Scientist: The target is tRNA pseudouridine synthase A from Anaeromyxobacter: MERRSYALRLAYDGGRFRGFQRQPGLPTVQQALEEALERLGVRAQLHVAARTDAGVHALAQVVSFSARAALDPAALRRGLNEGLPEGILVLDAARVGPSFHARGSAASRTYVYLVGAPPPEGLRPYAWTLPDARAFPELAEVPPLDAAAMREALGAAVGEHDFVGFARPGEQRGTVRTLLRAEVVEAGWAPLVAVVLEGKGFLRAMVRNLVGTAVAVGLGRAPPDVIRTLLATRGRYRGVRAPGWGLTLAAVRYPDGAWPSPAAPPDPAASR

The starting nanobody is: EVQLVESGGGLVQAGGSLRLSCVASGITFGRGFSAWYRQPPGNERDWVATIFGALTSYADSVKGRFTVSRDNAKNTLYLQMNSLEPEDTATYYCWDNKAKIWGQGTLVTVSS

Predicted starting complex, target first:
């Protein structure tokens, strides 16, 4: 049987998992997906567009693999969903060209971070709730987040930079990355702010450290130019890392004809 | 008994709009995943839109024209469809990941 390439688009509730990447003895998205594939008679090495940390959610994660089976994508999607635990949904499956690779073919990833003071109760598993005494122990009452200040601070990170100061210590080889856009969007119906970061690729913890820094700026707890300064000096960020549960992988973009375009930006008003 | 019931389908001219509803009974739409799918005549079900908390995602073919929303107080999932095209003709289904069930579907026909 000739090898054929397939891709999956996934959504998952990261709060049920210790991240995407398989770890011995821990519940992970990769393990759940591999077990569901094995029940269908498919043993394959999975390639993922973005490895998400513990607690991080996805609306549009992409996984690819090759198999020596002629799989019907619709049947594959249905069969996987029958076997997957609560909290993971295969949205779409496709047969893809032999050169497609979920990580290597991707043009960009878009993350959305939700933070509120406080968000509606139903959104708390998906948003960083302020005040947060662990992060800002001096703030008994949180002022409104200054979205304009956050936007200006994050604007310094757009473009190609060495993001070593925003990465996890001791893990990076090649720490230059390109951030394509950074947006800060206020919800009209709630004290909820969405930080949208699109980049060609991200270092481990990079998004959560950038968001934590931007929130500190938005609360008046960090200088307005802190991100610019750390990038210029390659200084290590030593402040708050935003919690994983506020972060969602919202889109992975591929070149035209490779596979489906990214999902729409989040709409905080979609659930009231 | 657990049920999802779609409604709001019908015949509409190209360029028109429809709003679909999916009412759940026997379960409560949670903060987890809810989705709309559609099955064009003679084809497989295709993903249309997902809602997860306050976040939404859409298939490329409907982005900018369709909007998914959920009213938890009414236990109802909605799909607002604008600028309809003949290619949107399909039976539309809602899906709830917790219950892992489909509704019976509602037919949308878009004429030229």
């Amino acid at each position: 049987m000739e090898r054929r390439s397939y891709a999956l688009r996934l959504a998952y509730d990261g709060g049920r998992f210790r991240g995407f990447q398989r770890q011995p003895g821990l519940p992970t998205v990769q393990q759940a997906l591999e077990e569901a594939l094995e029940r269908l008679g498919v043993r394959a090495q999975l390639h993922v567009a973005a490895r998400t940390d513990a607690g991080v959610h996805a609306l549009a994660q992409v996984v690819s693999f090759s198999a020596r089976a002629a799989l019907d994508p619709a049947a594959l999607r249905r069969g996987l969903n029958e076997g997957l635990p609560e909290g993971i949904l295969v949205l779409d499956a496709a047969r893809v060209g032999p050169s497609f690779h979920a990580r290597g073919s991707a043009a960009s990833r878009t993350y959305v971070y939700l933070v509120g003071a406080p968000p509606p109760e139903g959104l708390r598993p998906y948003a960083w709730t302020l005040p947060d005494a662990r992060a800002f122990p001096e703030l008994a009452e949180v002022p409104p987040l200054d979205a304009a200040a956050m936007r200006e601070a994050l604007g310094a990170a757009v473009g190609e930079h060495d993001f070593v100061g925003f990465a996890r210590p001791g893990e990076q080889r090649g720490t230059v990355r390109t951030l394509l856009r950074a947006e800060v969007v206020e919800a009209g119906w709630a004290p909820l702010v969405a930080v949208v970061l699109e980049g060609k690729g991200f270092l481990r913890a990079m998004v959560r450290n950038l968001v934590g820094t931007a929130v500190a700026v938005g609360l008046g707890r960090a200088p307005p130019d802190v991100i610019r300064t750390l990038l210029a000096t390659r200084g290590r960020y030593r402040g708050v890392r935003a919690p994983g549960w506020g972060l969602t992988l919202a889109a992975v973009r591929y070149p035209d004809g490779a596979w489906p375009s990214p999902a729409a930006p989040p709409d905080p008003a979609a659930s009231r | 008994e657990v049920q999802l019931v779609e409604s709001g389908g019908g015949l509409v001219q190209a360029g028109g709009s429809l709003r679909l509803s999916c009412v759940a009974s026997g379960i409560t739409f949670g903060r987890g995943f809810s989705a709309w799918y559609r099955q064009p005549p003679g084809n497989e079900r295709d993903w249309v839109a997902t809602i997860f908390g306050a976040l939404t995602s859409y298939a490329d073919s409907v982005k900018g024209r369709f909007t998914v929303s959920r009213d938890n107080a009414k236990n109802t999932l909605y799909l607002q469809m604008n600028s309809l095209e003949p290619e949107d003709t399909a039976t539309y289904y809602c899906w709830d990941n917790k219950a892992k069930i489909w509704g019976q579907g509602t037919l949308v026909t878009v004429s030229s």

How does it sit?

Colleague: Numbering sequentially along each chain, binder Phe33 in CDR1 lies against target Ala11, Tyr12, Asp13 and Gly87, and Phe52 in CDR2 meets target Asp13, His57 and Tyr126. From CDR3, Trp95 and Asn97 cover target strand residue Leu89. The framework joins in, with Trp47 on target Arg9 and Leu91, and Glu44 forming a salt bridge to target Arg78. Every structure and verdict here comes from computation, not from measured affinity.

Scientist: What does the first step, binder Asn97 to Val, do?

Colleague: It ranks far lower. Asn97 rests on target Leu89, a seemingly suitable neighbour for valine, but no reliable pose emerges, so contacts cannot explain the drop.

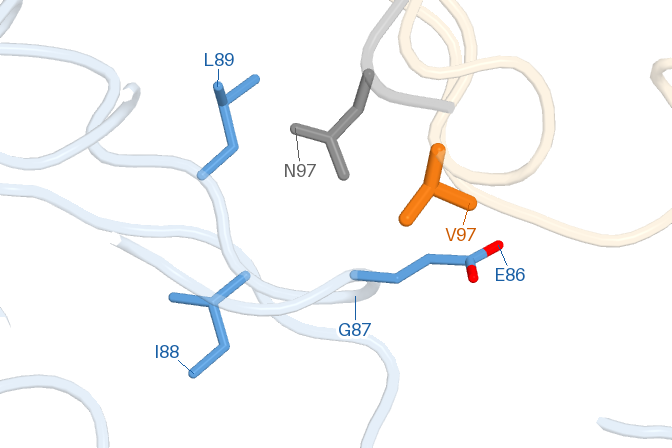
Asn97 to Val near target Ile88 and Leu89, with the old side chain gray, the new one orange and target residues blue. Each close-up shows one of several predicted models, with close polar atoms joined by dashes; a bond that most other predictions lack is treated as absent in the text.

Scientist: And Phe52 to Tyr with Leu55 to Ile?

Colleague: The calculation strongly disfavors them. Tyr52 hydrogen-bonds to target Asp13 but leaves His57, Ile55 trades target Thr248 and Pro266 for Leu59, and the pose shifts. The new bond apparently cannot repay the lost packing.

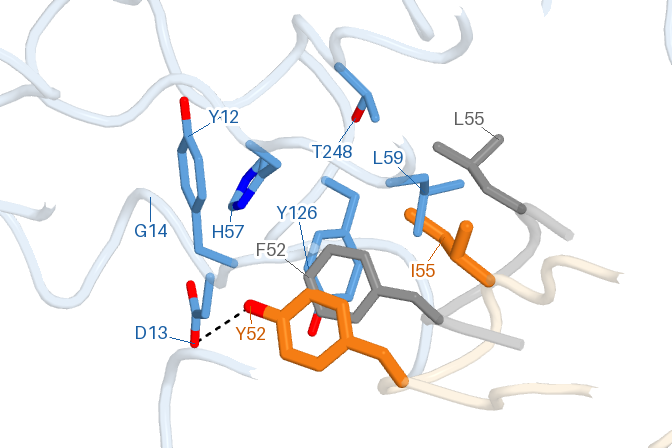
Phe52 to Tyr and Leu55 to Ile, with target Asp13, His57, Leu59 and Thr248.

Scientist: What about Phe33 to Tyr with Ala54 to Pro?

Colleague: That is a poorer predicted binder. Tyr33 bonds to the target backbone at Ile88 and Leu89, and Pro54 reaches target Leu114 and Trp189. But the nanobody moves, and its Thr50 loses target Leu91, so local gains may cost fit elsewhere.

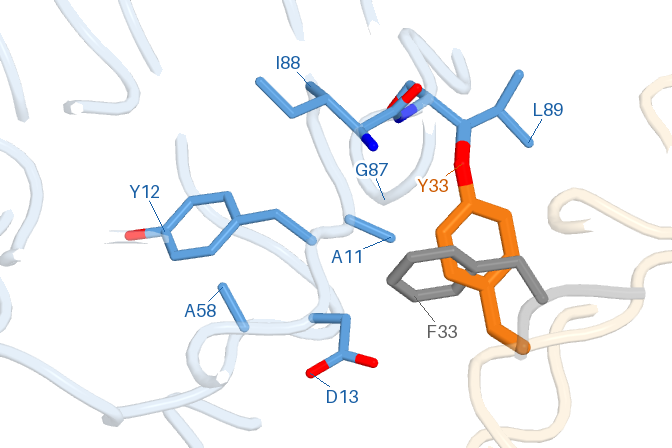
Phe33 to Tyr beside target Ala11, Tyr12, Ile88 and Leu89.

Scientist: Ala54 to Val by itself?

Colleague: The ranking is essentially unchanged. The larger side chain keeps target Leu123 and swaps Pro268 for Trp189, one nonpolar partner for another. The parent sequence remains the starting one.

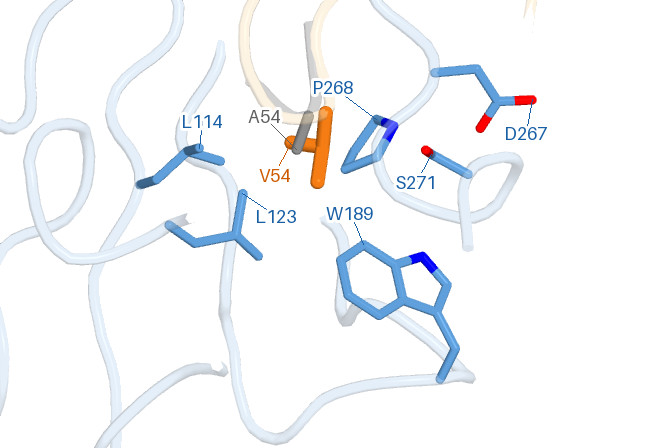
Ala54 to Val among target Leu123, Trp189 and Pro268.

Scientist: How do Gly53 to Ser and Asn97 to Tyr fare?

Colleague: They are predicted to destabilize the complex greatly. Ser53 settles against target Tyr126, where glycine hardly reached, but Tyr97 abandons target Leu89 for Glu86 and Gly87. Binder Tyr37 also loses target Arg77. The ring may fit poorly, though either replacement could be responsible.

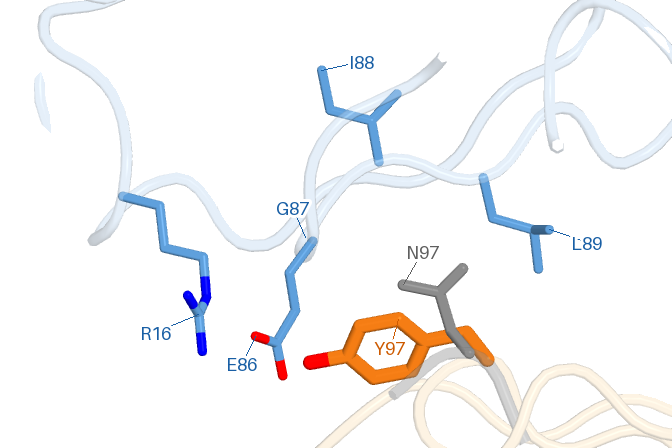
Asn97 to Tyr alongside target Glu86, Gly87 and Leu89.

Scientist: And Thr56 to Phe with Asn97 to Trp?

Colleague: This pair ranks lower. Phe56 rests on target Ala270, which threonine only grazed, and Trp97 leaves target Leu89 for Arg16, Glu86 and Gly87. Binder Arg31 gains a salt bridge to target Asp13, but framework packing on target Arg77 and Leu91 is reduced, again suggesting that bulk at 97 disturbs the seating.

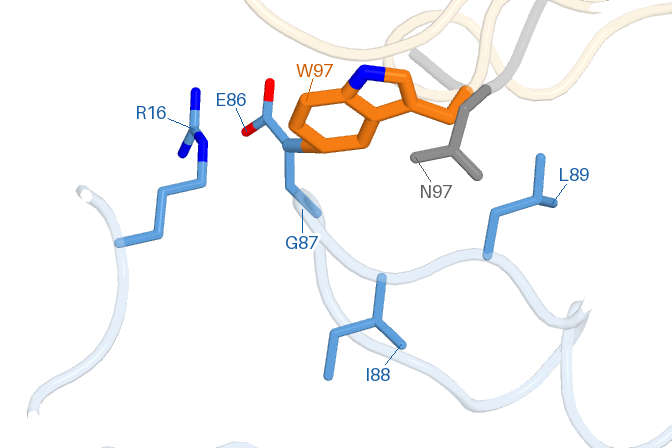
Asn97 to Trp with target Arg16, Glu86, Gly87 and Leu89.

Scientist: What happens with Phe52 to His and Gly53 to Met?

Colleague: The calculation disfavors them. Met53 spreads over target Gly122, Leu123 and Tyr126, but the smaller, more polar His52 gives up target Asp13 and His57 for Leu59, and the pose changes. Losing phenylalanine's fit may outweigh the added packing.

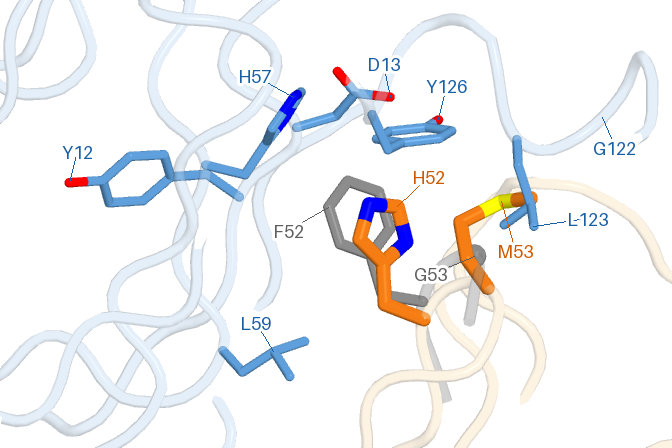
Phe52 to His and Gly53 to Met near target His57, Leu59, Leu123 and Tyr126.

Scientist: Arg31 to His together with Ala54 to Val?

Colleague: These are predicted to stabilize the complex, and they enter the parent sequence. His31 keeps arginine's target partners, Gly122 and Tyr126, adds Leu123 and hydrogen-bonds to Ser271. Val54 adds target Leu114 to Leu123 and Pro268. Since valine alone was neutral, the gain probably comes from histidine or the pairing.

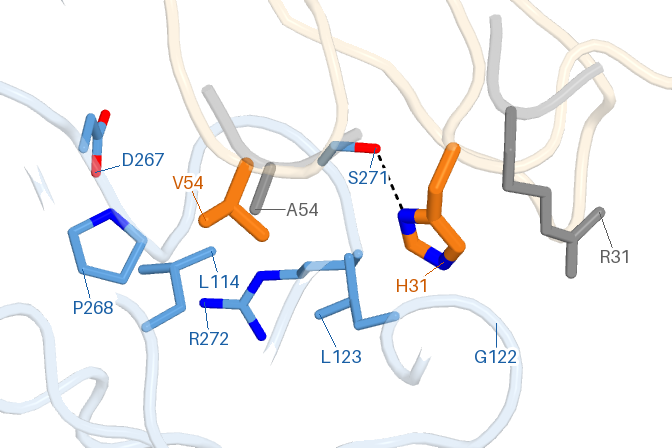
Arg31 to His and Ala54 to Val, with target Leu114, Gly122, Leu123 and Ser271.

Scientist: What of Phe33 to Pro with Asn97 to Lys?

Colleague: They give a much poorer predicted binder. Pro33 scarcely reaches target Ala11 and loses Tyr12. Lys97 leaves the fringe of target Leu89 to bond with the backbone of Asn81 and Leu84, while binder Lys100 loses its own bond to Leu84. The pose shifts, perhaps because proline leaves a gap.

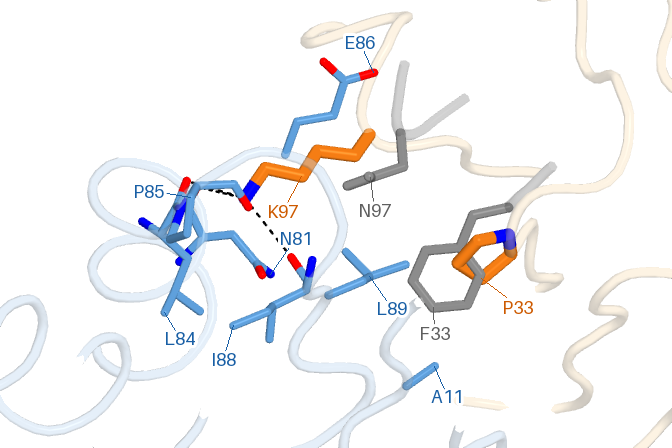
Phe33 to Pro and Asn97 to Lys near target Ala11, Asn81, Leu84 and Leu89.

Scientist: And Phe33 to Ile?

Colleague: It ranks higher and is carried forward. Isoleucine retains target Ala11 and Tyr12 and adds Leu89. Binder Tyr37 and Asn97 gain bonds to the target backbone at Val90 and Ile88, and Phe52 reaches target Tyr12. A compact hydrophobic side chain seems to let its neighbours settle against these strands.

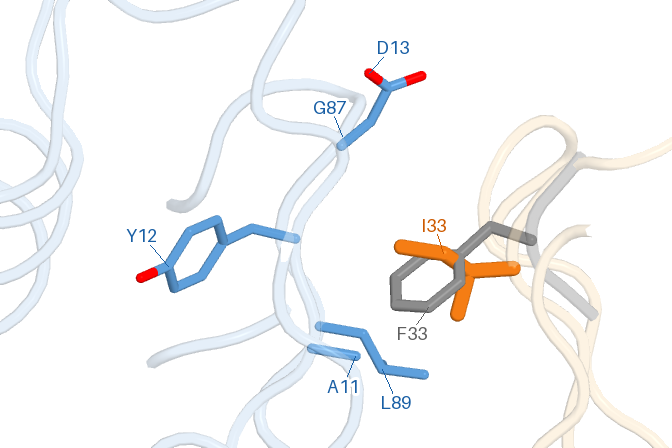
Phe33 to Ile against target Ala11, Tyr12 and Leu89.

Scientist: Phe52 to Val with Leu55 to Asp?

Colleague: The calculation heavily disfavors that step. Val52 loses target Tyr12, Asp13 and His57. Asp55 hydrogen-bonds to target Thr248 but leaves Val112, and both turn to Leu59. Removing the ring and placing a charge in a largely nonpolar patch are both plausible costs.

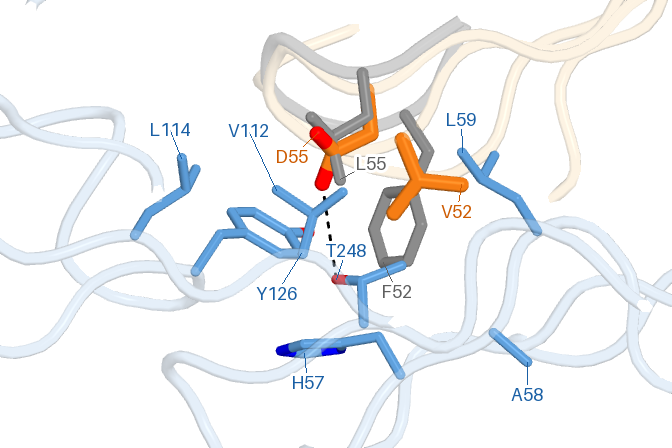
Phe52 to Val and Leu55 to Asp among target His57, Leu59, Val112 and Thr248.

Scientist: How about Asn97 to Leu?

Colleague: It is predicted to destabilize the complex. In the parent sequence, Asn97 hydrogen-bonds to the target backbone at Gly87 and Ile88. Leucine is similar in size and contacts target Gly87 and Leu89, but its side chain cannot form such bonds. Binder Ile33 also loses Leu89, so a small polar group seems better suited.

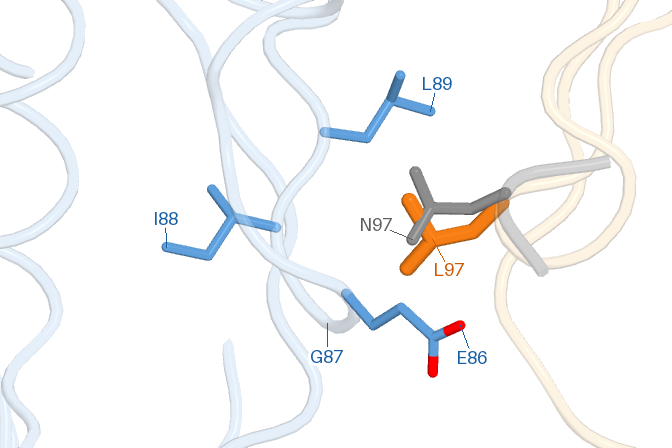
Asn97 to Leu beside target Gly87, Ile88 and Leu89.

Scientist: What do Gly53 to Met and Trp95 to Phe do?

Colleague: They make a better predicted binder, which becomes the parent sequence. Glycine only brushed target Leu123, whereas Met53 lies against Leu123, Tyr126 and Thr248, and its backbone bonds to Ser271. Phe95 keeps tryptophan's contact with target Leu89, though binder Tyr37 and Asn97 lose their bonds to Val90 and Ile88. Filling space at 53, this time with Phe52 intact, may help, but the two effects cannot be separated.

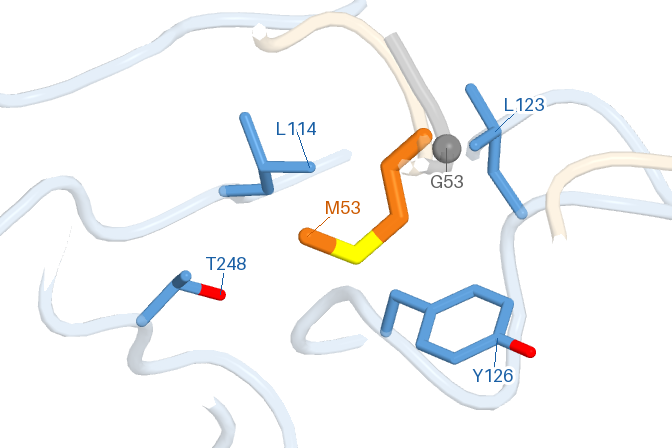
Gly53 to Met with target Leu123, Tyr126 and Thr248.

Scientist: And Thr56 to Ser with Lys98 to Tyr?

Colleague: The calculation is about indifferent, so the parent sequence stays. Ser56, like threonine, only skims target Leu59. Tyr98 leans on target Glu86, which lysine hardly met, without evident benefit.

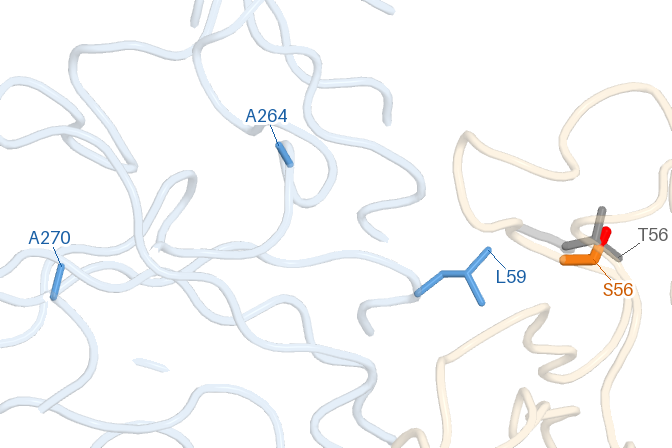
Thr56 to Ser near target Leu59, Ala264 and Ala270.

Scientist: Thr56 to Gln with Lys98 to Ser?

Colleague: These rank about level too, and are not kept. Gln56 stays at the margin of target Leu59, Ala264 and Ala270, and Ser98 at that of Glu86. Both positions appear peripheral.

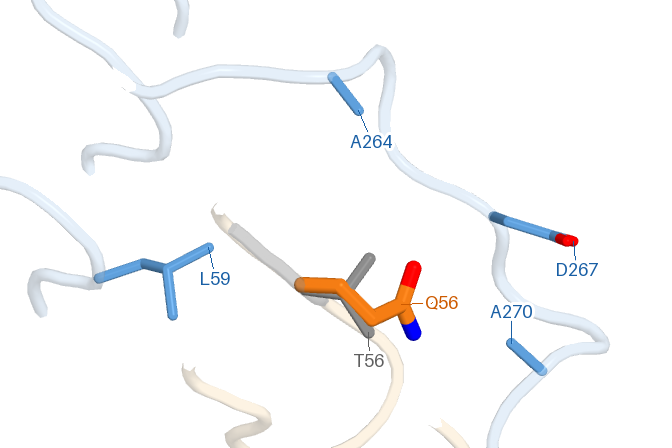
Thr56 to Gln near target Leu59, Ala264, Asp267 and Ala270.

Scientist: Which design comes out best overall?

Colleague: The one carrying His31, Ile33, Met53, Val54 and Phe95, which ranks far above the start and has a confidently predicted interface: EVQLVESGGGLVQAGGSLRLSCVASGITFGHGISAWYRQPPGNERDWVATIFMVLTSYADSVKGRFTVSRDNAKNTLYLQMNSLEPEDTATYYCFDNKAKIWGQGTLVTVSS

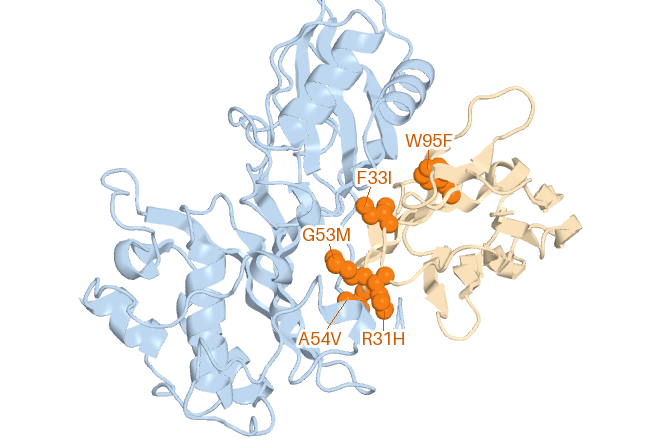
The whole final complex, with the target pale blue, the binder pale orange and side chains that differ from the start as orange spheres.

Scientist: So what does this target want from a binder?

Colleague: The predictions favor close, mostly nonpolar packing. Around target Leu123, Tyr126 and Thr248, they favor histidine at binder position 31 and hydrophobic side chains at 53 to 55, with Phe52 against target His57. Around target Leu89, they favor a compact aliphatic residue at 33, an aromatic at 95 and asparagine at 97, while framework Tyr37 and Trp47 hold target Leu91. Binder positions 56 and 98 look tolerant. They argue against replacing Asn97 or, on evidence from paired replacements only, Phe52 and Leu55, and against trading established packing for a new hydrogen bond.